# Side-chain replacements in a nanobody against a DUF1311 protein

The site on this DUF1311 domain-containing protein from Cyanobacteriota poses a mixed chemical problem. Its helices present charged and polar side chains alongside aromatic and aliphatic ones, and a single set of nanobody loops must accommodate both.

Target sequence: MQANSANSSSQSNPRSGAIDCSNPQTQQEMNQCAAQGYENADRELQAMYQQMQGQMSDNARSQLETAQKEWVEFRTAECHLEAKANEGGSMYPTVLYRCMERVTRDRMKQLQEQVNVKRQIVN

Starting nanobody: QVQLQESGGGLVQAGGSLRLSCAASGRTFETYNVGWFRQAPGKEREFVATVNGLGTRTVYADFVKGRFTLSRDNAKNMVYLQMNSLKPEDTAVYYCGAQQTPSNIRPAKAYDYWGQGTQVTVSS

The predicted pose of the binder on its target:
């Protein structure tokens, strides 16, 4: 029953800047939690993107890199448009980063569907 | 789009301090992660530190932890790199760069916008 001594870091390290986002209490906490959600989604997308690149020729990889760079610019422009009404207000980062998270997760779905179509054609 | 300009470099003796500034102009500065890189003659650009768009998370290269502090002031469109306990091996041109992919912050190729650089020279 003595399971695991490798996790004997018994205290959270407040220096890491971690926030409990299950119930943020202030607008500043909501802003940080929205940014964290966006950053987590971007991490998941990057992992998927790297997996895809590893399965491609150099030419196809280069084309994907170009498409992804242009998509990053789209994400920024779209979410600034969506957050425009909140510009200058305290809610602006929350609206902005929630949009950026959503658009990032939509991109993951789009890329996964492209992979599924390719596999289906082969099979 | 963002334009960046570094300042604050110079000549300093070993053990000394400098504060570098990166001034940004253009739209949407708060959506950019801003990183500092350095380049010594004959070497590739080397990651030093980066700060996220809100200024709530910083990442440092192992070789500069404890000596350098990165901060940002979005109201002024400024990023600051406080460099303490400088060593001769810190001699380089320092560049600030901006990018919008928070999960890929270390490689220089992930940064789309760059300043022109500021020289830091640390004499022994």
């Amino acid at each position: 029953m003595q399971a695991n001594s490798a996790n004997s870091s018994s205290q959270s390290n407040p220096r890491s800047g971690a926030i409990d986002c299950s119930n943020p209490q202030t607008q500043q906490e909501m802003n940080q939690c929205a940014a964290q959600g966006y950053e987590n989604a971007d991490r998941e997308l990057q992992a998927m993107y790297q997996q895809m690149q590893g399965q491609m020729s150099d030419n196809a990889r280069s084309q994907l890199e170009t498409a992804q760079k242009e998509w990053v610019e789209f994400r920024t422009a779209e979410c600034h448009l969506e957050a425009k009404a909140n510009e200058g207000g305290s809610m602006y980062p929350t609206v902005l980063y929630r949009c950026m998270e959503r658009v990032t997760r939509d991109r993951m779905k789009q890329l996964q569907e492209q992979v599924n179509v390719k596999r289906q054609i082969v099979n | 789009q963002v334009q960046l300009q570094e300042s604050g470099g110079g000549l300093v003796q070993a053990g000394g301090s400098l504060r570098l500034s990166c001034a940004a102009s253009g739209r949407t500065f708060e959506t950019y992660n801003v990183g500092w890189f350095r380049q010594a003659p004959g070497k590739e650009r080397e990651f030093v530190a980066t700060v996220n768009g809100l200024g709530t998370r910083t990442v440092y290269a192992d070789f500069v932890k404890g000596r350098f502090t990165l901060s940002r002031d979005n109201a002024k469109n400024m990023v600051y790199l406080q460099m303490n306990s400088l060593k001769p091996e810190d001699t380089a041109v320092y560049y600030c760069g901006a990018q919008q992919t928070p999960s890929n912050i270390r490689p220089a190729k992930a940064y789309d916008y760059w300043g022109q650089g500021t020289q830091v020279t640390v004499s022994s």

Every structure and binding outcome here comes from computation rather than measurement. Each round makes replacements in the parent, the best design so far.

## 1. G53P and P102G

Binder G53 in CDR2 grazes target Y97, while P102 in CDR3 rests against target Y38, E39 and D42. In the prediction, G53P with P102G appears to compromise binding severely. No reliable pose emerges. Stiffening one loop while loosening another may distort both, although neither replacement is tested alone.

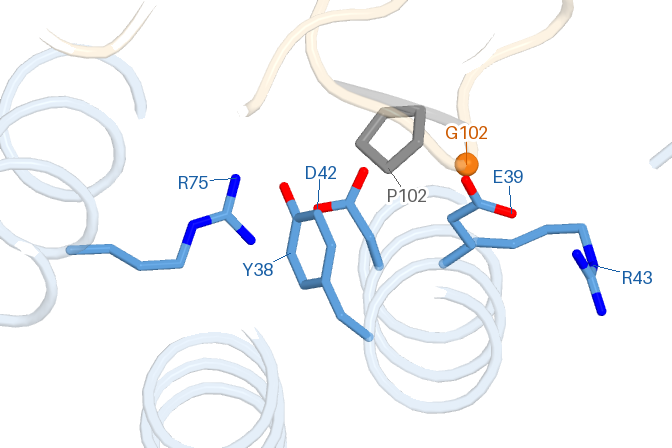
P102G beside target Y38, E39 and D42, with the old side chain gray, the new one orange and target residues blue. Throughout, dashed lines are the polar contacts of just the one model drawn; the description keeps to bonds found in a majority of the models.

## 2. T56Q

Binder T56 in CDR2 lies against target Q32. T56Q is predicted to weaken the interaction. Glutamine only brushes target N31, Q32 and A35, suggesting that the longer, more flexible side chain settles less well than threonine.

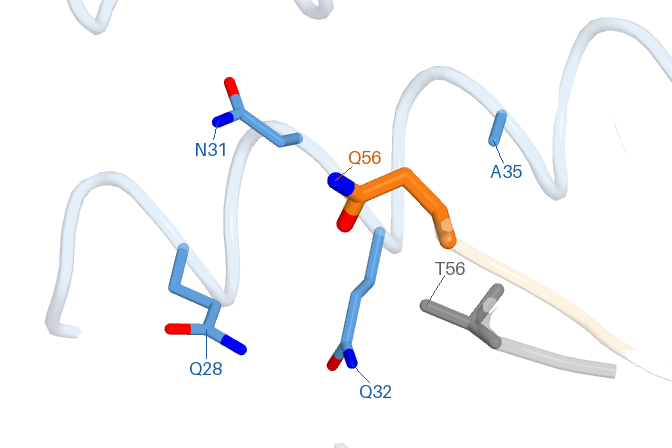
T56Q near target N31, Q32 and A35.

## 3. T31V

Binder T31 in CDR1 contacts target H80 and L96. Carrying T31V, the modelled complex appears more stable, and this design becomes the parent. Valine meets target L96 and M100, so exchanging a hydroxyl for a methyl probably suits this nonpolar patch. The pose shifts: hydrogen bonds form from binder T28 to target H80 and between binder L54 and target Y97, while those from binder E30 to target Y92 and binder S103 to target D42 disappear.

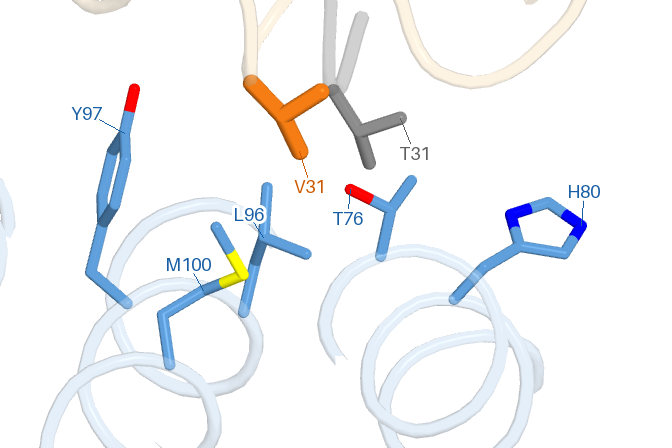
T31V near target H80, L96 and M100.

## 4. Q100M

Binder Q100 in CDR3 touches target V72, hydrogen-bonds to target T76 and has a backbone hydrogen bond with target Y38. By computation, Q100M appears to compromise binding severely. Methionine lies along target V72, E73 and T76 but loses the bond to T76, and the shifted pose breaks the bond between binder L54 and target Y97. Added packing apparently cannot replace these polar contacts.

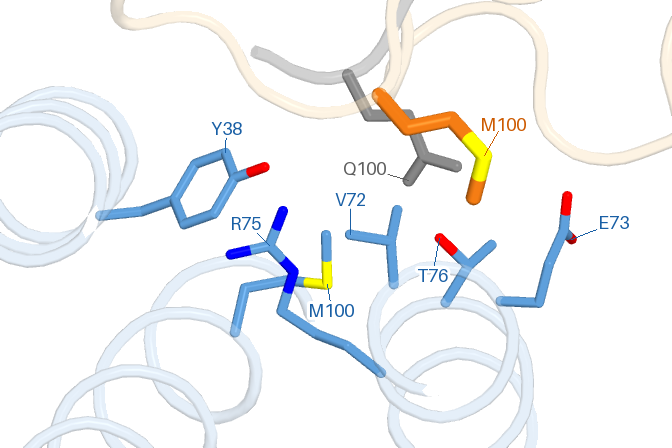
Q100M near target V72, E73 and T76.

## 5. L54F and T101V

Binder L54 in CDR2 sits among target N31, Q32, P93 and Y97, and T101 in CDR3 touches target Q46. L54F with T101V is predicted to weaken the interaction greatly. The nanobody cannot be placed with confidence. The ring may crowd the space that leucine fills, but losing the threonine hydroxyl could also matter.

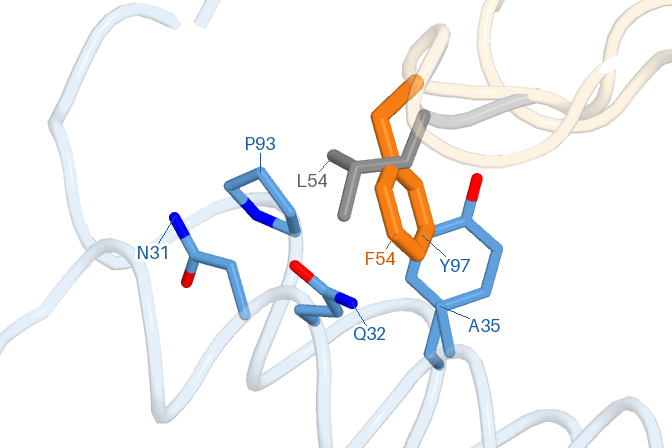
L54F, laid onto the parent's pose, near target N31, Q32, P93 and Y97.

## 6. T28K and T56A

Binder T28 in CDR1 hydrogen-bonds to target H80 and touches target L96, while binder T56 meets target Q32. Carrying T28K and T56A, the modelled complex appears less stable than the parent. Alanine still reaches target Q32, but lysine keeps only packing against target H80, and the shifted pose loses the bond between binder L54 and target Y97. These losses plausibly contribute.

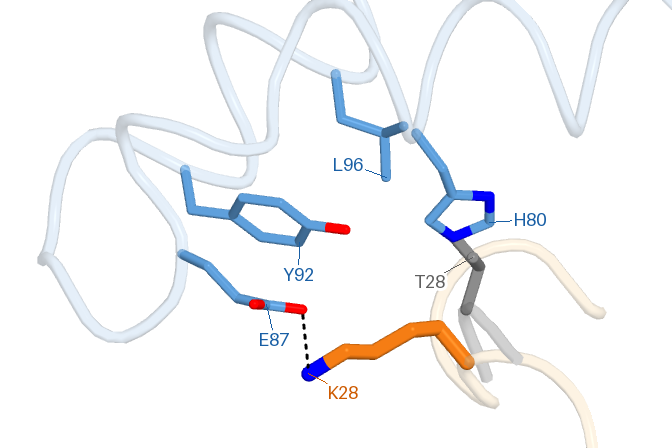
T28K near target H80, Y92 and L96.

## 7. E30I

Binder E30 in CDR1 leans on target Y92 and has a backbone hydrogen bond with target Y97. In the prediction, E30I appears to boost binding, and it is carried forward. Isoleucine keeps that bond and fits against target P93 and Y97. These rings probably favor a hydrocarbon over a carboxylate, which is costly to strip of water.

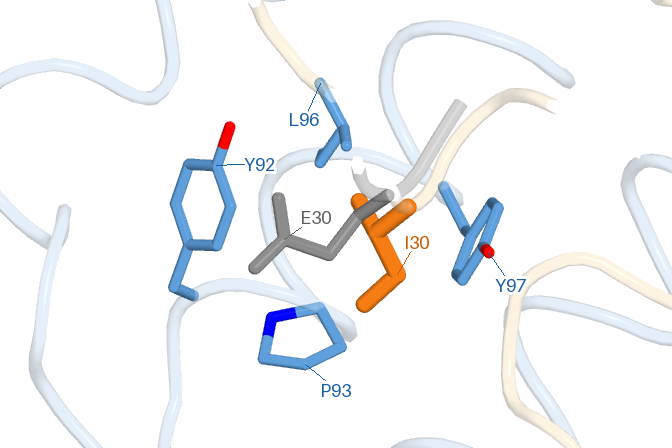
E30I near target Y92, P93 and Y97.

## 8. T28Y and I30K

Binder T28 contacts target T76, H80 and L96, and binder I30 covers target P93 and Y97. T28Y with I30K is predicted to weaken the interaction. In a shifted pose, tyrosine touches target T76, A77 and H80 but loses the H80 hydrogen bond and the L96 contact. Lysine retains only the backbone bond with target Y97. Poorer coverage of the nonpolar patch is a likely cause.

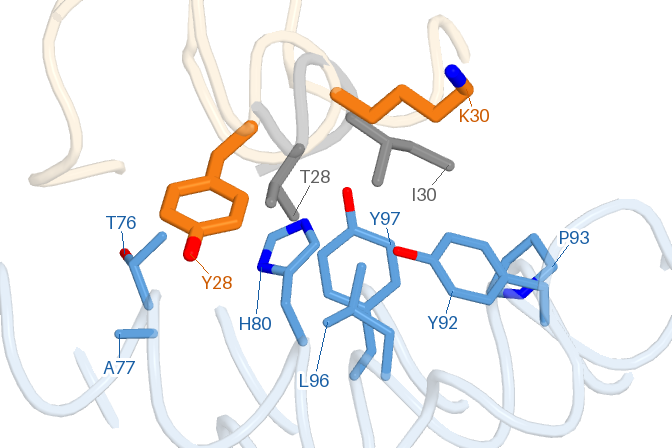
T28Y and I30K near target T76, H80, P93 and Y97.

## 9. I30S and T56V

Binder I30 rests on target P93 and Y97, and binder T56 on target Q32. Carrying I30S and T56V, the modelled complex appears less stable than the parent. The pose moves, bringing valine to target N31 and P93, while serine makes no lasting contact. Binder V31 also leaves target M100. New CDR3 hydrogen bonds apparently do not offset the lost CDR1 packing.

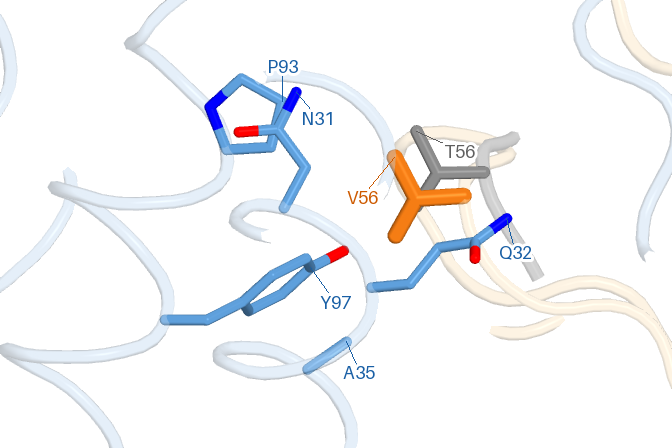
T56V near target N31, Q32 and P93, with the parent laid onto the new pose.

## 10. I30F and R57H

Binder I30 contacts target P93 and Y97, and R57 in CDR2 forms a salt bridge with target E39. By computation, I30F with R57H appears to compromise binding. Phenylalanine extends its contacts to target Y92 and L96, whereas histidine disengages. The lost salt bridge may outweigh the broader packing, though the two effects are not separated.

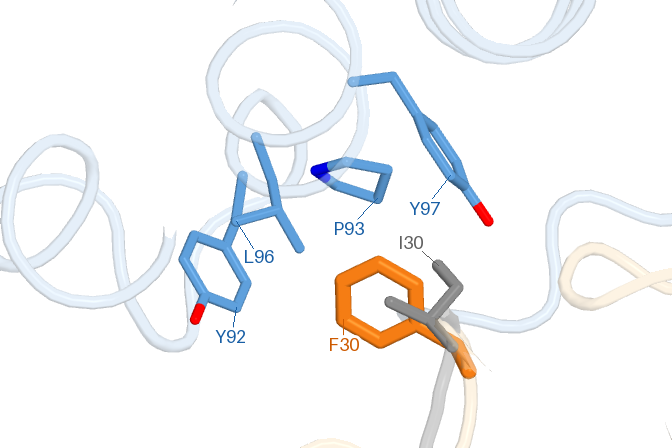
I30F near target Y92, P93, L96 and Y97.

## 11. L54H and Q100N

Binder L54 touches target N31, Q32, P93 and Y97, while binder Q100 engages target Y38, V72, R75 and T76. L54H with Q100N is predicted to weaken the interaction. Histidine gains target A35 and a backbone bond with Y97 but leaves P93. Asparagine keeps the bond to target T76 but loses the backbone bond with Y38. Added polarity at the first position or shorter reach at the second could be responsible.

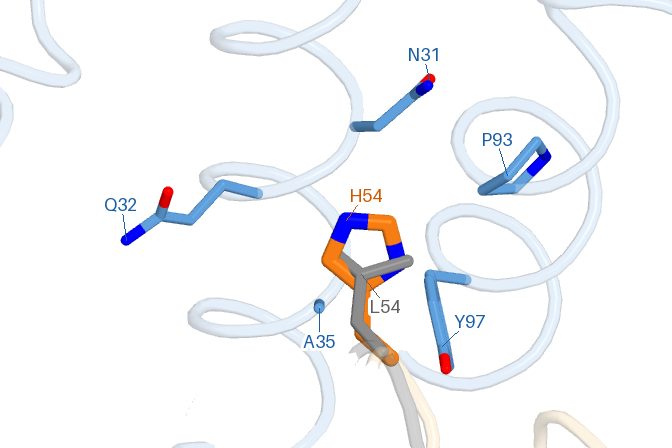
L54H near target N31, A35, P93 and Y97.

## 12. G53W and L54H

Binder G53 skims target Y97, beside the contacts of binder L54 with target N31, Q32, P93 and Y97. Carrying G53W and L54H, the modelled complex appears far less stable than the parent. No dependable pose is found. Because L54H allows a pose in round 11, tryptophan is the stronger suspect, perhaps too bulky for this turn.

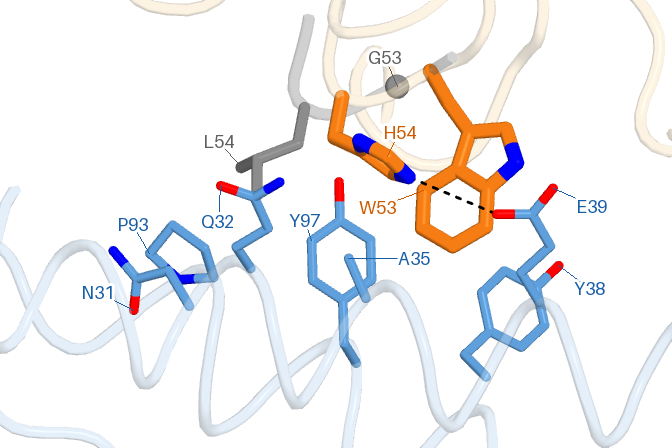
G53W and L54H near target A35, Y38, P93 and Y97.

## 13. G55A

Binder G55 in CDR2 has no persistent target contact. In the prediction, G55A appears neutral, and it is not retained. Alanine likewise stays clear of the target, suggesting that the loop tolerates a methyl here without benefiting.

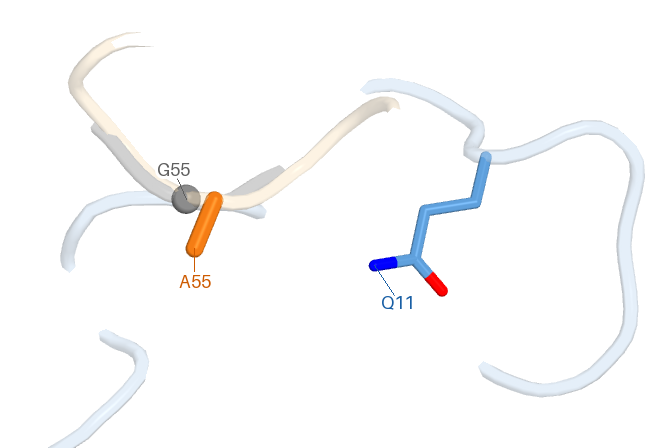
G55A shown with target Q11.

## 14. T101Y and D112E

In CDR3, binder T101 touches target Q46, and binder D112 forms a salt bridge with target K69. T101Y with D112E is predicted to leave the interaction about unchanged, so the parent stands. Tyrosine meets target V72 instead, while glutamate keeps the bridge but approaches the like-charged target E73. Gains and costs may cancel.

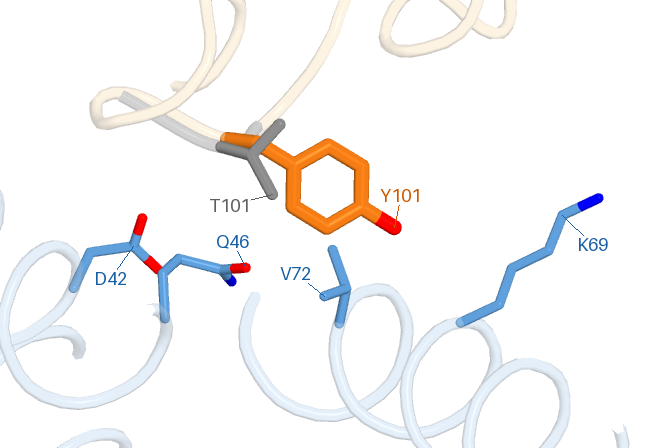
T101Y near target Q46 and V72.

## 15. N52R

Binder N52 in CDR2 hydrogen-bonds to target E39. Carrying N52R, the modelled complex appears about as stable as the parent, which stays in place. Arginine forms a salt bridge with target E39. Binder R57 already pairs with that carboxylate, so a second positive charge may add little.

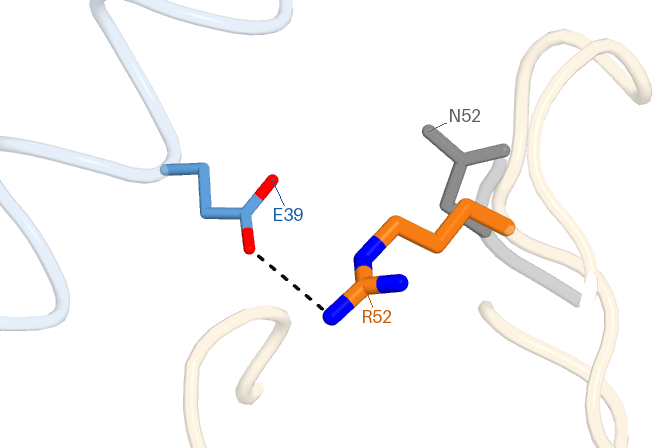
N52R beside target E39.

## 16. T28V and I105L

Binder T28 touches target T76 and L96 and hydrogen-bonds to target H80, while I105 in CDR3 has no consistent contact. By computation, T28V with I105L appears to boost binding, and both are kept. Valine nestles against all three target residues without the hydrogen bond, although binder V31 loses target L96. Leucine remains off the interface. Nonpolar packing at position 28 is a plausible explanation, but an indirect effect of I105L cannot be excluded.

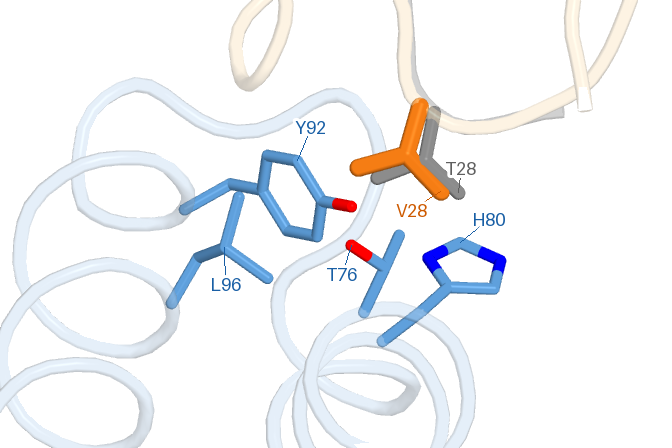
T28V near target T76, H80 and L96.

## 17. Q99K and P102F

In CDR3, binder Q99 makes no lasting contact, and binder P102 lies against target Y38, E39 and D42. Q99K with P102F is predicted to strengthen the interaction, and both enter the parent. Phenylalanine keeps those contacts, reaches target R43 and gains a backbone hydrogen bond with target D42. Binder Q100 also bonds to target E73. The larger ring and the backbone NH that proline lacks may help, and lysine could contribute despite having no steady partner.

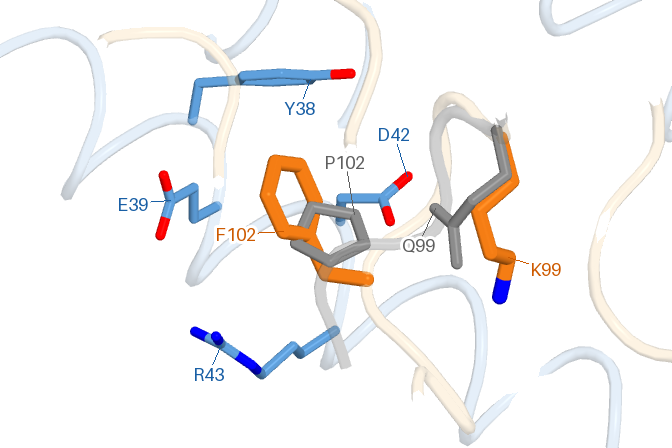
P102F and Q99K shown with target Y38, E39, D42 and R43.

## 18. S103N and P107S

In CDR3, binder S103 touches target Q46, while binder P107 has no stable contact. Carrying S103N and P107S, the modelled complex appears more stable than the parent, and both are retained. Asparagine still meets target Q46, serine stays uninvolved, and binder N52 loses its bond to target E39. The contacts do not explain the gain.

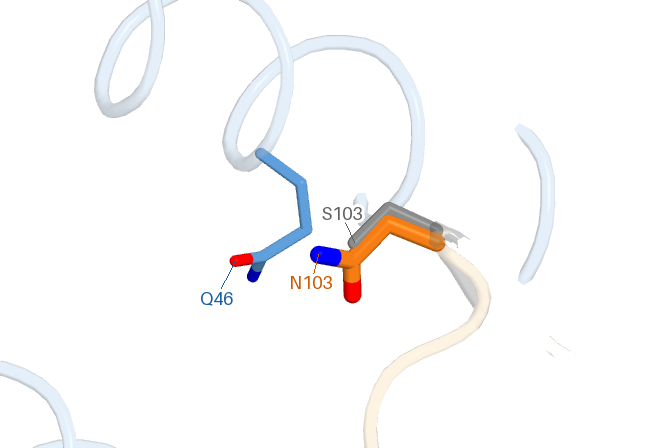
S103N beside target Q46.

## What the predictions favor

The best design is that of round 18, carrying T28V, E30I, T31V, Q99K, P102F, S103N, I105L and P107S. Its interface is modelled with confidence, and its predicted binding is far better than that of the starting nanobody.

Final sequence: QVQLQESGGGLVQAGGSLRLSCAASGRVFIVYNVGWFRQAPGKEREFVATVNGLGTRTVYADFVKGRFTLSRDNAKNMVYLQMNSLKPEDTAVYYCGAKQTFNNLRSAKAYDYWGQGTQVTVSS

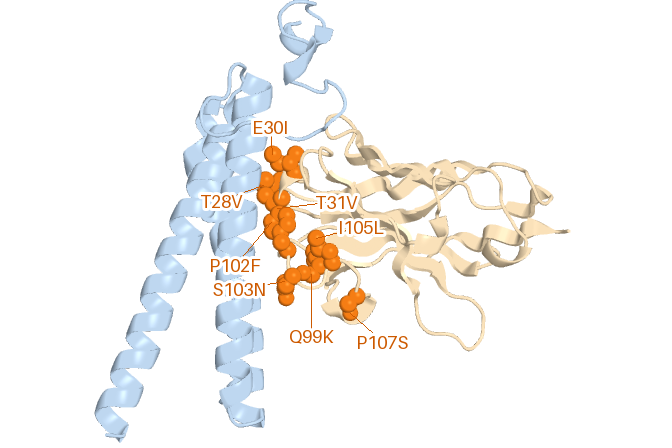
The final complex, with the target pale blue, the binder pale orange and side chains that differ from the start as orange spheres.

In CDR1, the predictions favor branched aliphatic side chains at binder positions 28, 30 and 31, covering target T76, H80, Y92, P93, L96, Y97 and M100. Single replacements support this at 30 and 31, whereas the evidence at 28 comes from paired changes. In CDR2, they favor retaining glycine at 53, leucine at 54 against target P93 and Y97, threonine at 56 against target Q32, and arginine at 57 opposite target E39. In CDR3, they favor glutamine at 100, hydrogen-bonded to target E73 and T76, and, alongside Q99K, an aromatic ring at 102 over target Y38, E39, D42 and R43.

The predictions argue directly against methionine at binder position 100 and glutamine at 56. Less certainly, because the changes come in pairs, they disfavor lysine or tyrosine at 28, lysine or serine at 30, proline or tryptophan at 53, aromatic rings at 54, glycine at 102 and loss of the salt bridge at 57.